# Interface swaps in a minibinder against human ribonuclease P protein subunit p14

Target, human ribonuclease P protein subunit p14: PAPAATYERVVYKNPSEYHYMKVCLEFQDCGVGLNAAQFKQLLISAVKDLFGEVDAALPLDILTYEEKTLSAILRICSSGLVKLWSSLTLLGSYKGKKCAFRVIQVSPFLLALSGNSRELVLD

Starting binder: SRLEETLNLARELVKRFKKFIKETILPLEDEMYQFAHLFPILLNANLVEEIVDKENGRYSFLYVFEMDGEHVEVELDFNLKKKDVEMSIEIN

All structures and outcomes here are computed predictions, and none is measured in an experiment.

## Leu13→Met + Leu38→Tyr + Leu42→Ser

In the starting binder, Leu13 on helix 1 rests against target Leu50. On helix 2, Leu38 meets target Trp85 and Ser86, and Leu42 meets target Phe51 and Val82. Relative to the start, which serves as the running best, predicted affinity is lowered.

The mutant cannot be placed reliably on the target. Serine may remove too much nonpolar surface, or tyrosine may crowd its site, but the effects are not separable. The swaps are dropped.

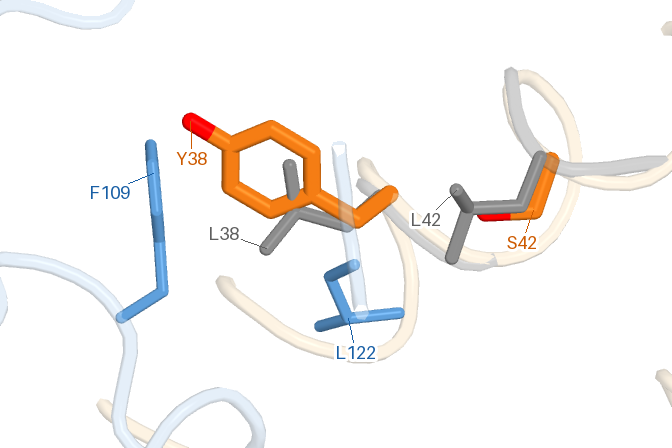
Leu38→Tyr + Leu42→Ser near target Phe109 and Leu122, with the old binder laid onto the new pose, old side chains gray, new ones orange and target residues blue. Dashes in these pictures mark polar contacts in a single prediction; the discussion ignores those that don't recur across predictions.

## Leu13→Met + Leu42→Tyr

Binder Leu13 and Leu42 cover the nonpolar target residues Leu50, Phe51 and Val82. Placed in the running best, these swaps shift modelled binding very unfavorably and are discarded.

No dependable pose emerges. Tyrosine may be too bulky for position 42, though Met13, shared with the previous mutant, could contribute to both losses.

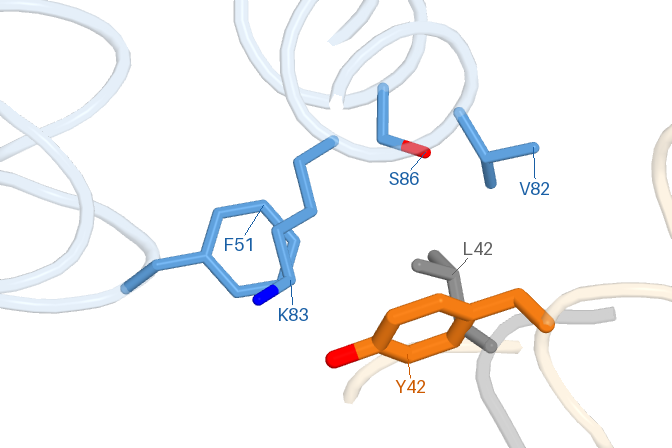
Leu42→Tyr beside target Phe51, Val82, Lys83 and Ser86.

## Arg16→Val + Phe35→Ile

Binder Arg16 on helix 1 hydrogen-bonds to the backbone of target Asp49 and lies against target Leu50 and Leu90. Binder Phe35 on helix 2 also touches Leu90. In this mutant, predicted recognition of the target is poorer, so the start stands.

The new contacts are uncertain. Valine lacks arginine's reach and hydrogen-bonding group, and isoleucine lacks the broad ring, so either swap could be responsible.

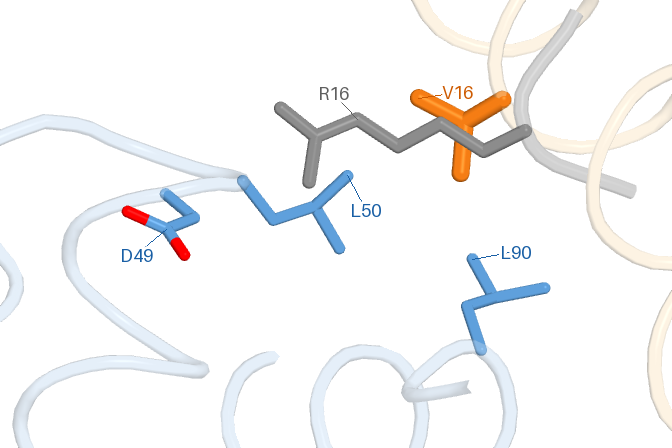
Arg16→Val with target Asp49, Leu50 and Leu90.

## Leu38→Met

Binder Leu38 sits on Trp85 and Ser86 of a target helix. With methionine there, the computed strength of binding shrinks, and the swap is set aside.

The binding geometry is unresolved. A flexible, unbranched side chain may fill this site less well than leucine in the starting background.

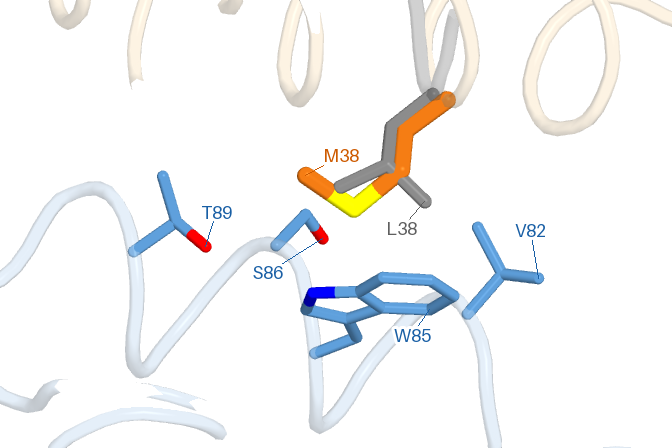
Leu38→Met with target Val82, Trp85, Ser86 and Thr89.

## Arg16→Met + Phe20→Ser + Asp30→Ser

On binder helix 1, Arg16 contacts target Asp49, Leu50 and Leu90, and Phe20 covers target Thr89 and Leu90. Asp30 on binder helix 2 has no lasting partner. Flag on this mutant: a large predicted affinity loss.

The complex is too uncertain to read. Losing both a hydrogen bond and an aromatic ring plausibly loosens helix 1. None of the swaps is kept.

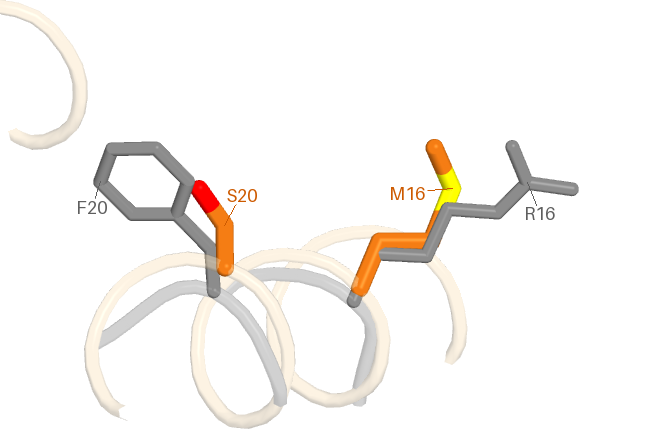
Arg16→Met + Phe20→Ser, with the old binder laid onto the new pose and no target residue near enough to draw.

## Glu12→Phe + Phe20→Arg + Leu38→Ala

Binder Glu12 on helix 1 grazes target Leu50, while binder Phe20 and Leu38 lie along the target helix spanning Trp85 to Leu90. Relative to the running best, expected affinity is lowered, and the start stays.

There is no trustworthy pose to inspect. Alanine may leave a gap over target Trp85, but the result cannot rank the swaps individually.

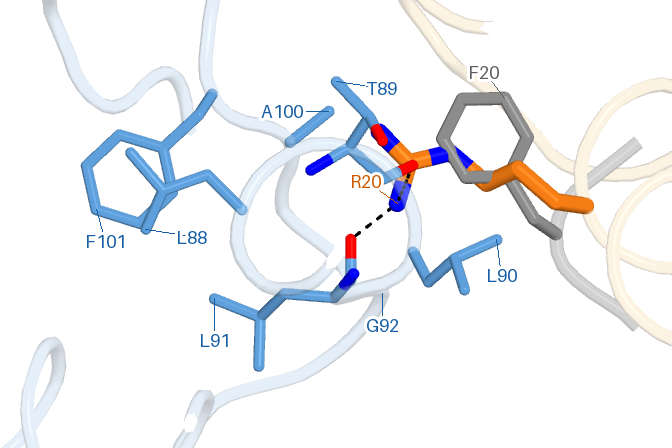
Phe20→Arg near target Thr89, Leu90, Leu91, Gly92 and Ala100.

## Phe20→Tyr + Leu42→Ile

Binder Phe20 leans on target Thr89 and Leu90, and binder Leu42 on target Phe51 and Val82. These conservative swaps shift predicted binding unfavorably and are not retained.

The mutant's placement is unclear. The added hydroxyl may lack a partner, or isoleucine's branching near the backbone may fit helix 2 poorly.

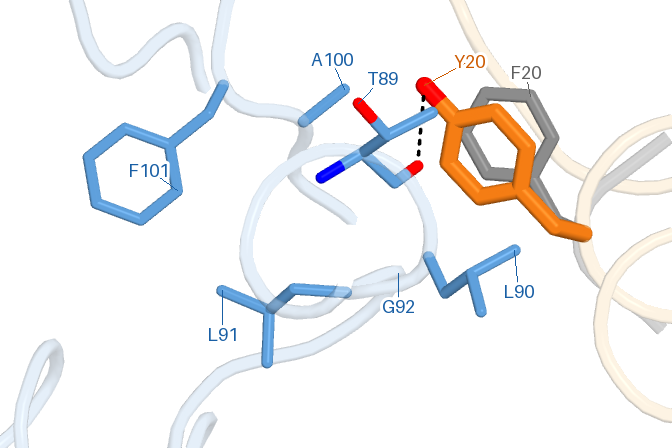
Phe20→Tyr near target Thr89, Leu90, Leu91 and Phe101.

## Leu13→Val + Asp30→Trp

Binder Leu13 touches target Leu50, whereas binder Asp30 makes no consistent contact. In this mutant, modelled recognition is much poorer, and the running best is unchanged.

With no reliable pose, the cause stays open. Valine is shorter and less suited to a helix than leucine, and tryptophan adds bulk that may not fit.

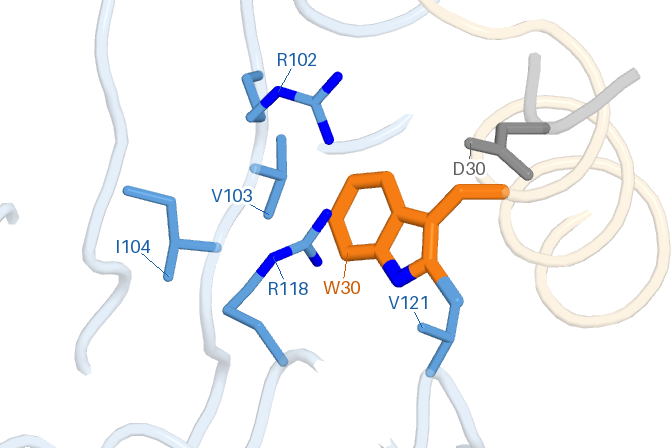
Asp30→Trp with target Arg102, Val103, Ile104, Arg118 and Val121.

## Asp30→Thr

This swap replaces binder Asp30, which has no regular target partner, with a small neutral residue. The predicted strength of binding grows slightly, and the mutant becomes the running best.

Thr30 makes no steady contact either, so the contacts do not explain the gain.

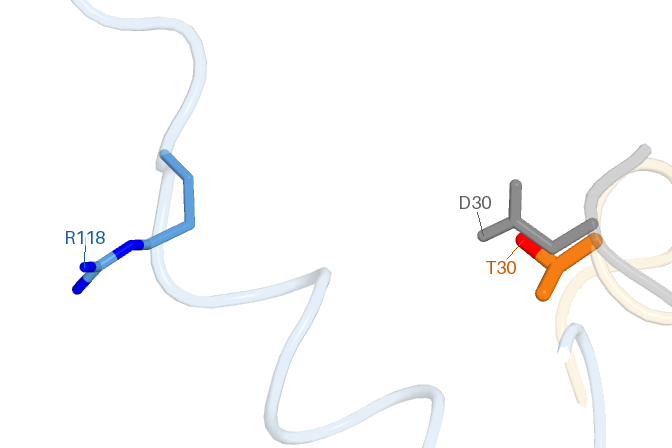
Asp30→Thr with target Arg118.

## Phe20→Arg + Glu23→Asp + Leu38→Met

On binder helix 1, Phe20 covers target Thr89 and Leu90, and Glu23 only brushes target Lys98. Binder Leu38 now meets target Val82, Trp85 and Ser86. Flag on this mutant: a large predicted affinity gain. All three swaps join Thr30 in the running best.

Arg20 keeps the packing and hydrogen-bonds to the backbone of target Thr89, Leu90 and Leu91. Asp23 forms a salt bridge with target Lys98, and Met38 stays on target Trp85 and Ser86. Binder Ile25 gains target Lys98 and Ala100, while binder Arg16 releases target Asp49.

Arginine suits the exposed carbonyls at the end of a helix, so the new polar contacts are a plausible cause, though no swap is isolated. Arg20 and Met38 each appear in an earlier loss, which suggests that context matters or that Met38 is simply carried along.

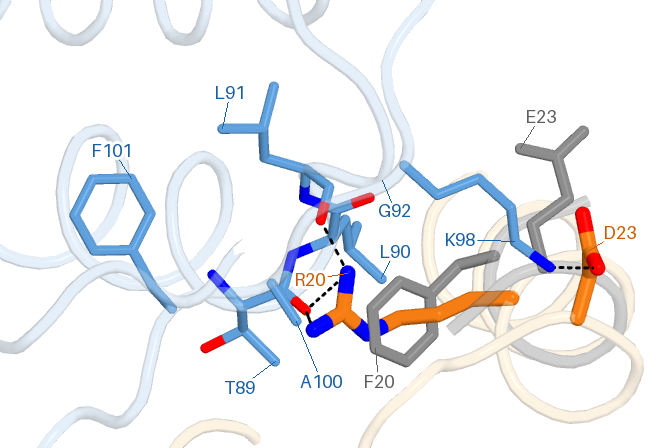
Phe20→Arg + Glu23→Asp with target Thr89, Leu90, Leu91 and Lys98.

## Asp23→Ala + Thr24→Ile

Binder Asp23 pairs with target Lys98, and Thr24, in the following binder loop, has no stable contact. Relative to the running best, computed affinity is sharply lowered, and both swaps are dropped.

The salt bridge disappears. The Ala23 backbone hydrogen-bonds to target Gln28, which Ile24 just reaches, and binder Leu9, Leu13 and Phe17 lose nonpolar contacts. The charge pair may help position helix 1, although Ile24 could also disturb it.

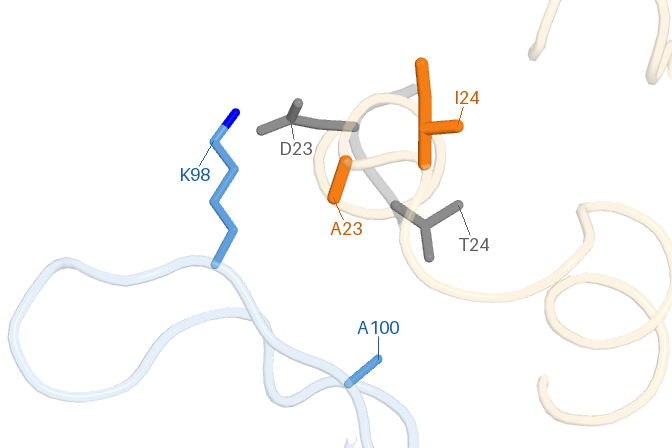
Asp23→Ala + Thr24→Ile with target Lys98 and Ala100.

## Arg20→Trp

Binder Arg20 bonds to the target backbone from Thr89 to Leu91. Tryptophan, placed here in the running best, shifts predicted binding very unfavorably, so arginine stays.

No clear pose results. Tryptophan's rigid ring and lone donor probably cannot replace arginine's spread of hydrogen bonds. This single swap supports a specific role for Arg20.

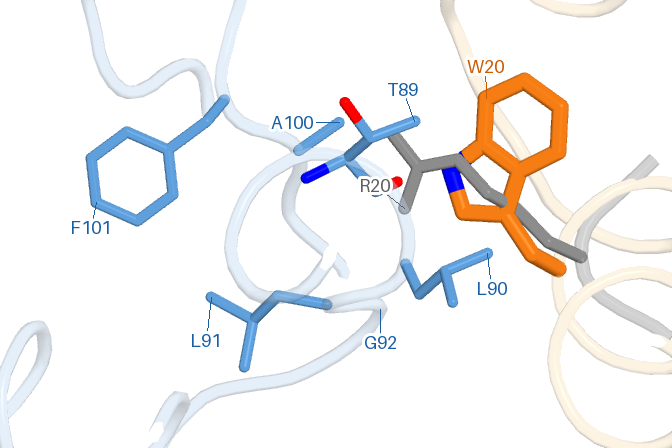
Arg20→Trp near target Thr89, Leu90, Leu91 and Gly92.

## Ile25→Gln

Ile25, in the binder loop, nestles between two target stretches, Glu26 to Gln28 and Lys98 to Ala100. In the glutamine mutant, expected recognition is far poorer, and isoleucine is retained.

The binder's position becomes uncertain. Glutamine likely puts a polar amide where compact nonpolar packing is needed.

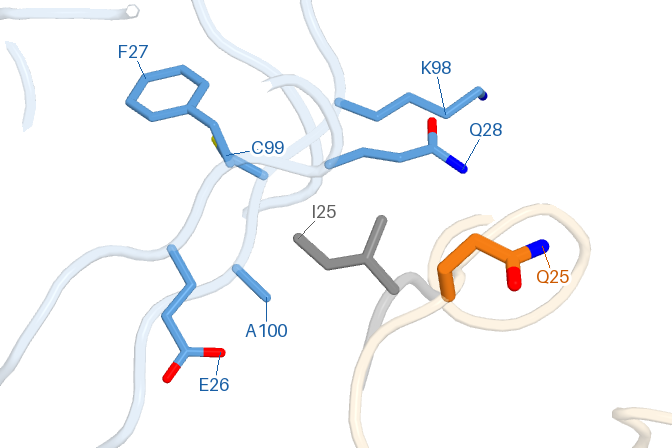
Ile25→Gln among target Glu26, Phe27, Gln28, Lys98, Cys99 and Ala100.

## Ile41→Phe + Glu70→Lys

Binder Ile41 on helix 2 touches target Val82 and Trp85. Binder Glu70 on strand 3 has no persistent target contact. For this mutant, the modelled strength of binding grows greatly, and both swaps enter the running best.

Phe41 keeps target Trp85 and reaches target Glu8, Arg9, Leu81 and Val106. Binder Arg20 trades its backbone bond to target Thr89 for one to Cys99. The ring probably fills a recess between the target's helix and strands. Lys70 finds no steady partner, but a contribution from its charge cannot be excluded.

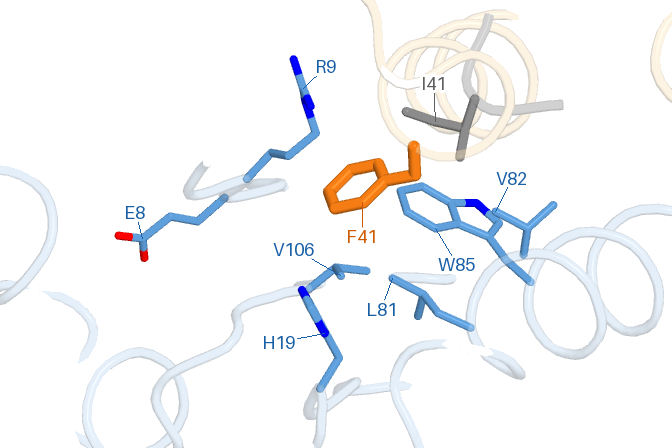
Ile41→Phe among target Glu8, Arg9, Leu81, Val82, Trp85 and Val106.

## His37→Trp

Binder His37 on helix 2 lies against target Tyr7. Flag on this swap: little or no change in predicted affinity. Histidine stays.

Trp37 keeps Tyr7 and adds target Ala2, Pro3, Thr6, Trp85, Leu120 and Val121. However, binder Pro40 and Phe41 lose their packing on target Arg9, and binder Glu29 approaches the like-charged target Asp123. The gains and costs may cancel.

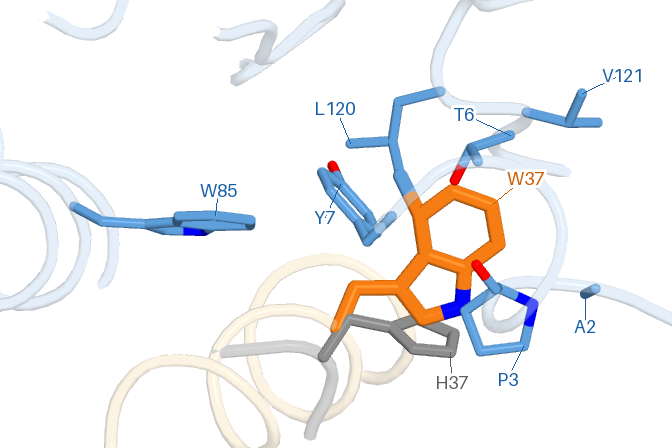
His37→Trp with target Ala2, Pro3, Thr6, Tyr7, Trp85, Leu120 and Val121.

## Pro27→Glu + Phe35→His

Pro27 in the binder loop skims target Arg102, and binder Phe35 now rests on target Thr89. Relative to the running best, predicted affinity is lowered, and neither swap is kept.

Glu27 makes a salt bridge with Arg102 and His35 still touches Thr89, but binder Gln34 loses hydrogen bonds to target Trp85 and Thr89. The new charge pair may not repay those bonds, proline's rigidity or phenylalanine's nonpolar surface.

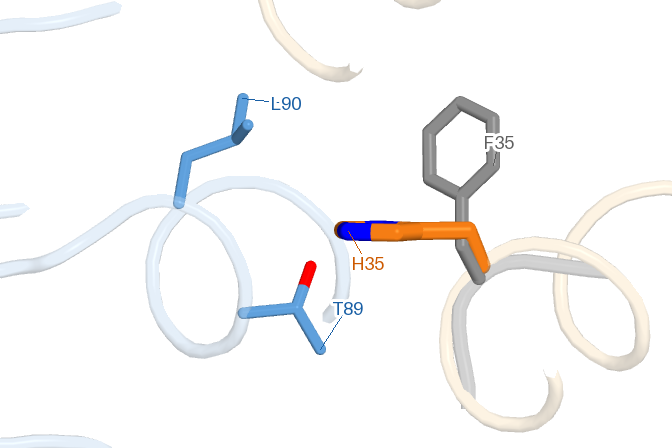
Phe35→His beside target Thr89 and Leu90.

## Ile25→Gln + His37→Phe

Binder Ile25 bridges the target stretches around Phe27 and Cys99, and binder His37 touches target Tyr7. In this mutant, computed recognition is much poorer, so the running best holds.

Gln25 keeps only target Gln28, through packing and a backbone hydrogen bond, while Phe37 moves to target Thr6. Binder Arg20 loses its bond to target Cys99. Gln25 is the likelier cause, given its large cost alone.

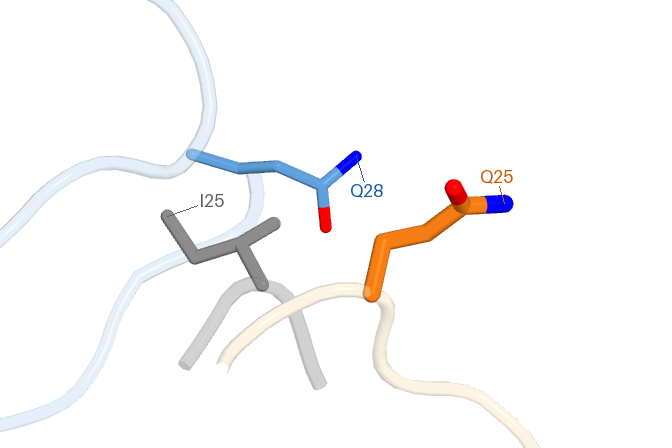
Ile25→Gln near target Gln28, with the old binder laid onto the new pose.

## Ile51→Glu

Binder Ile51 on strand 1 has no regular contact with the target. With glutamate there, the predicted strength of binding persists at about the same level, and the swap is not carried forward.

Glu51 also lacks a steady partner, and contacts elsewhere shift only a little. The position probably matters little to the interface.

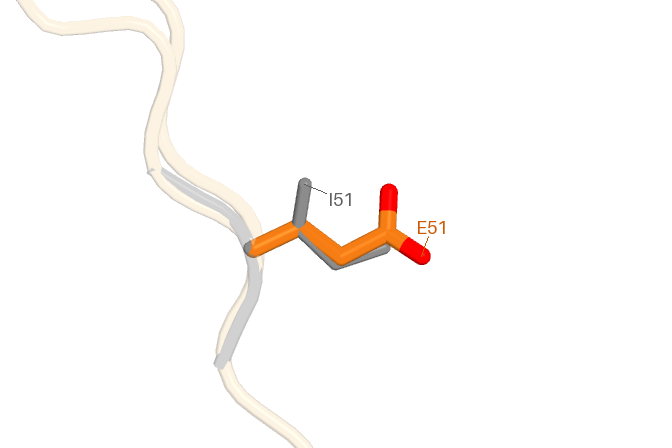
Ile51→Glu, with no target residue close enough to draw.

## The overall best design

The best design carries Phe20→Arg + Glu23→Asp + Asp30→Thr + Leu38→Met + Ile41→Phe + Glu70→Lys. Its predicted binding is far better than the start's, and its interface is modelled with confidence.

Final binder: SRLEETLNLARELVKRFKKRIKDTILPLETEMYQFAHMFPFLLNANLVEEIVDKENGRYSFLYVFEMDGKHVEVELDFNLKKKDVEMSIEIN

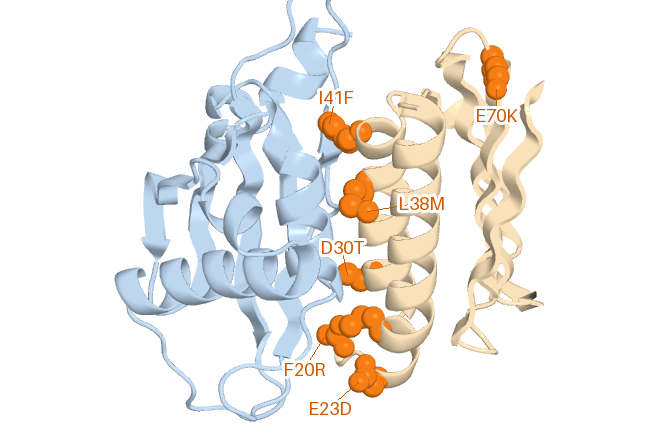
The whole final complex, with the target pale blue, the binder pale orange and side chains that differ from the start as orange spheres.

## What this target wants from a binder

The predictions favor three main anchors on the binder: arginine at 20 to bond with the target backbone at Leu91 and Cys99, nonpolar isoleucine at 25 between target Phe27 and Ala100, and probably an aromatic ring at 41 against target Leu81, Trp85 and Val106.

Around these, they favor nonpolar side chains at binder positions 13, 17, 35, 38 and 42 along the target helix from Val82 to Leu90, with binder Arg16 across target Leu50 and Leu90. Polar support comes from binder Gln34, which bonds to target Trp85, Thr89, Phe101 and Val103, and from binder residues 44 to 46, which bond to target Arg9. Aspartate at binder position 23 appears worth keeping, although its salt bridge is not a steady feature of the final model.

The predictions disfavor tryptophan at 20 and glutamine at 25. On the weaker evidence of combined swaps, they also argue against shortening Arg16 or replacing Leu13, Phe35 or Leu42. Extra contacts or a new salt bridge need not improve predicted binding when existing interactions are lost in exchange.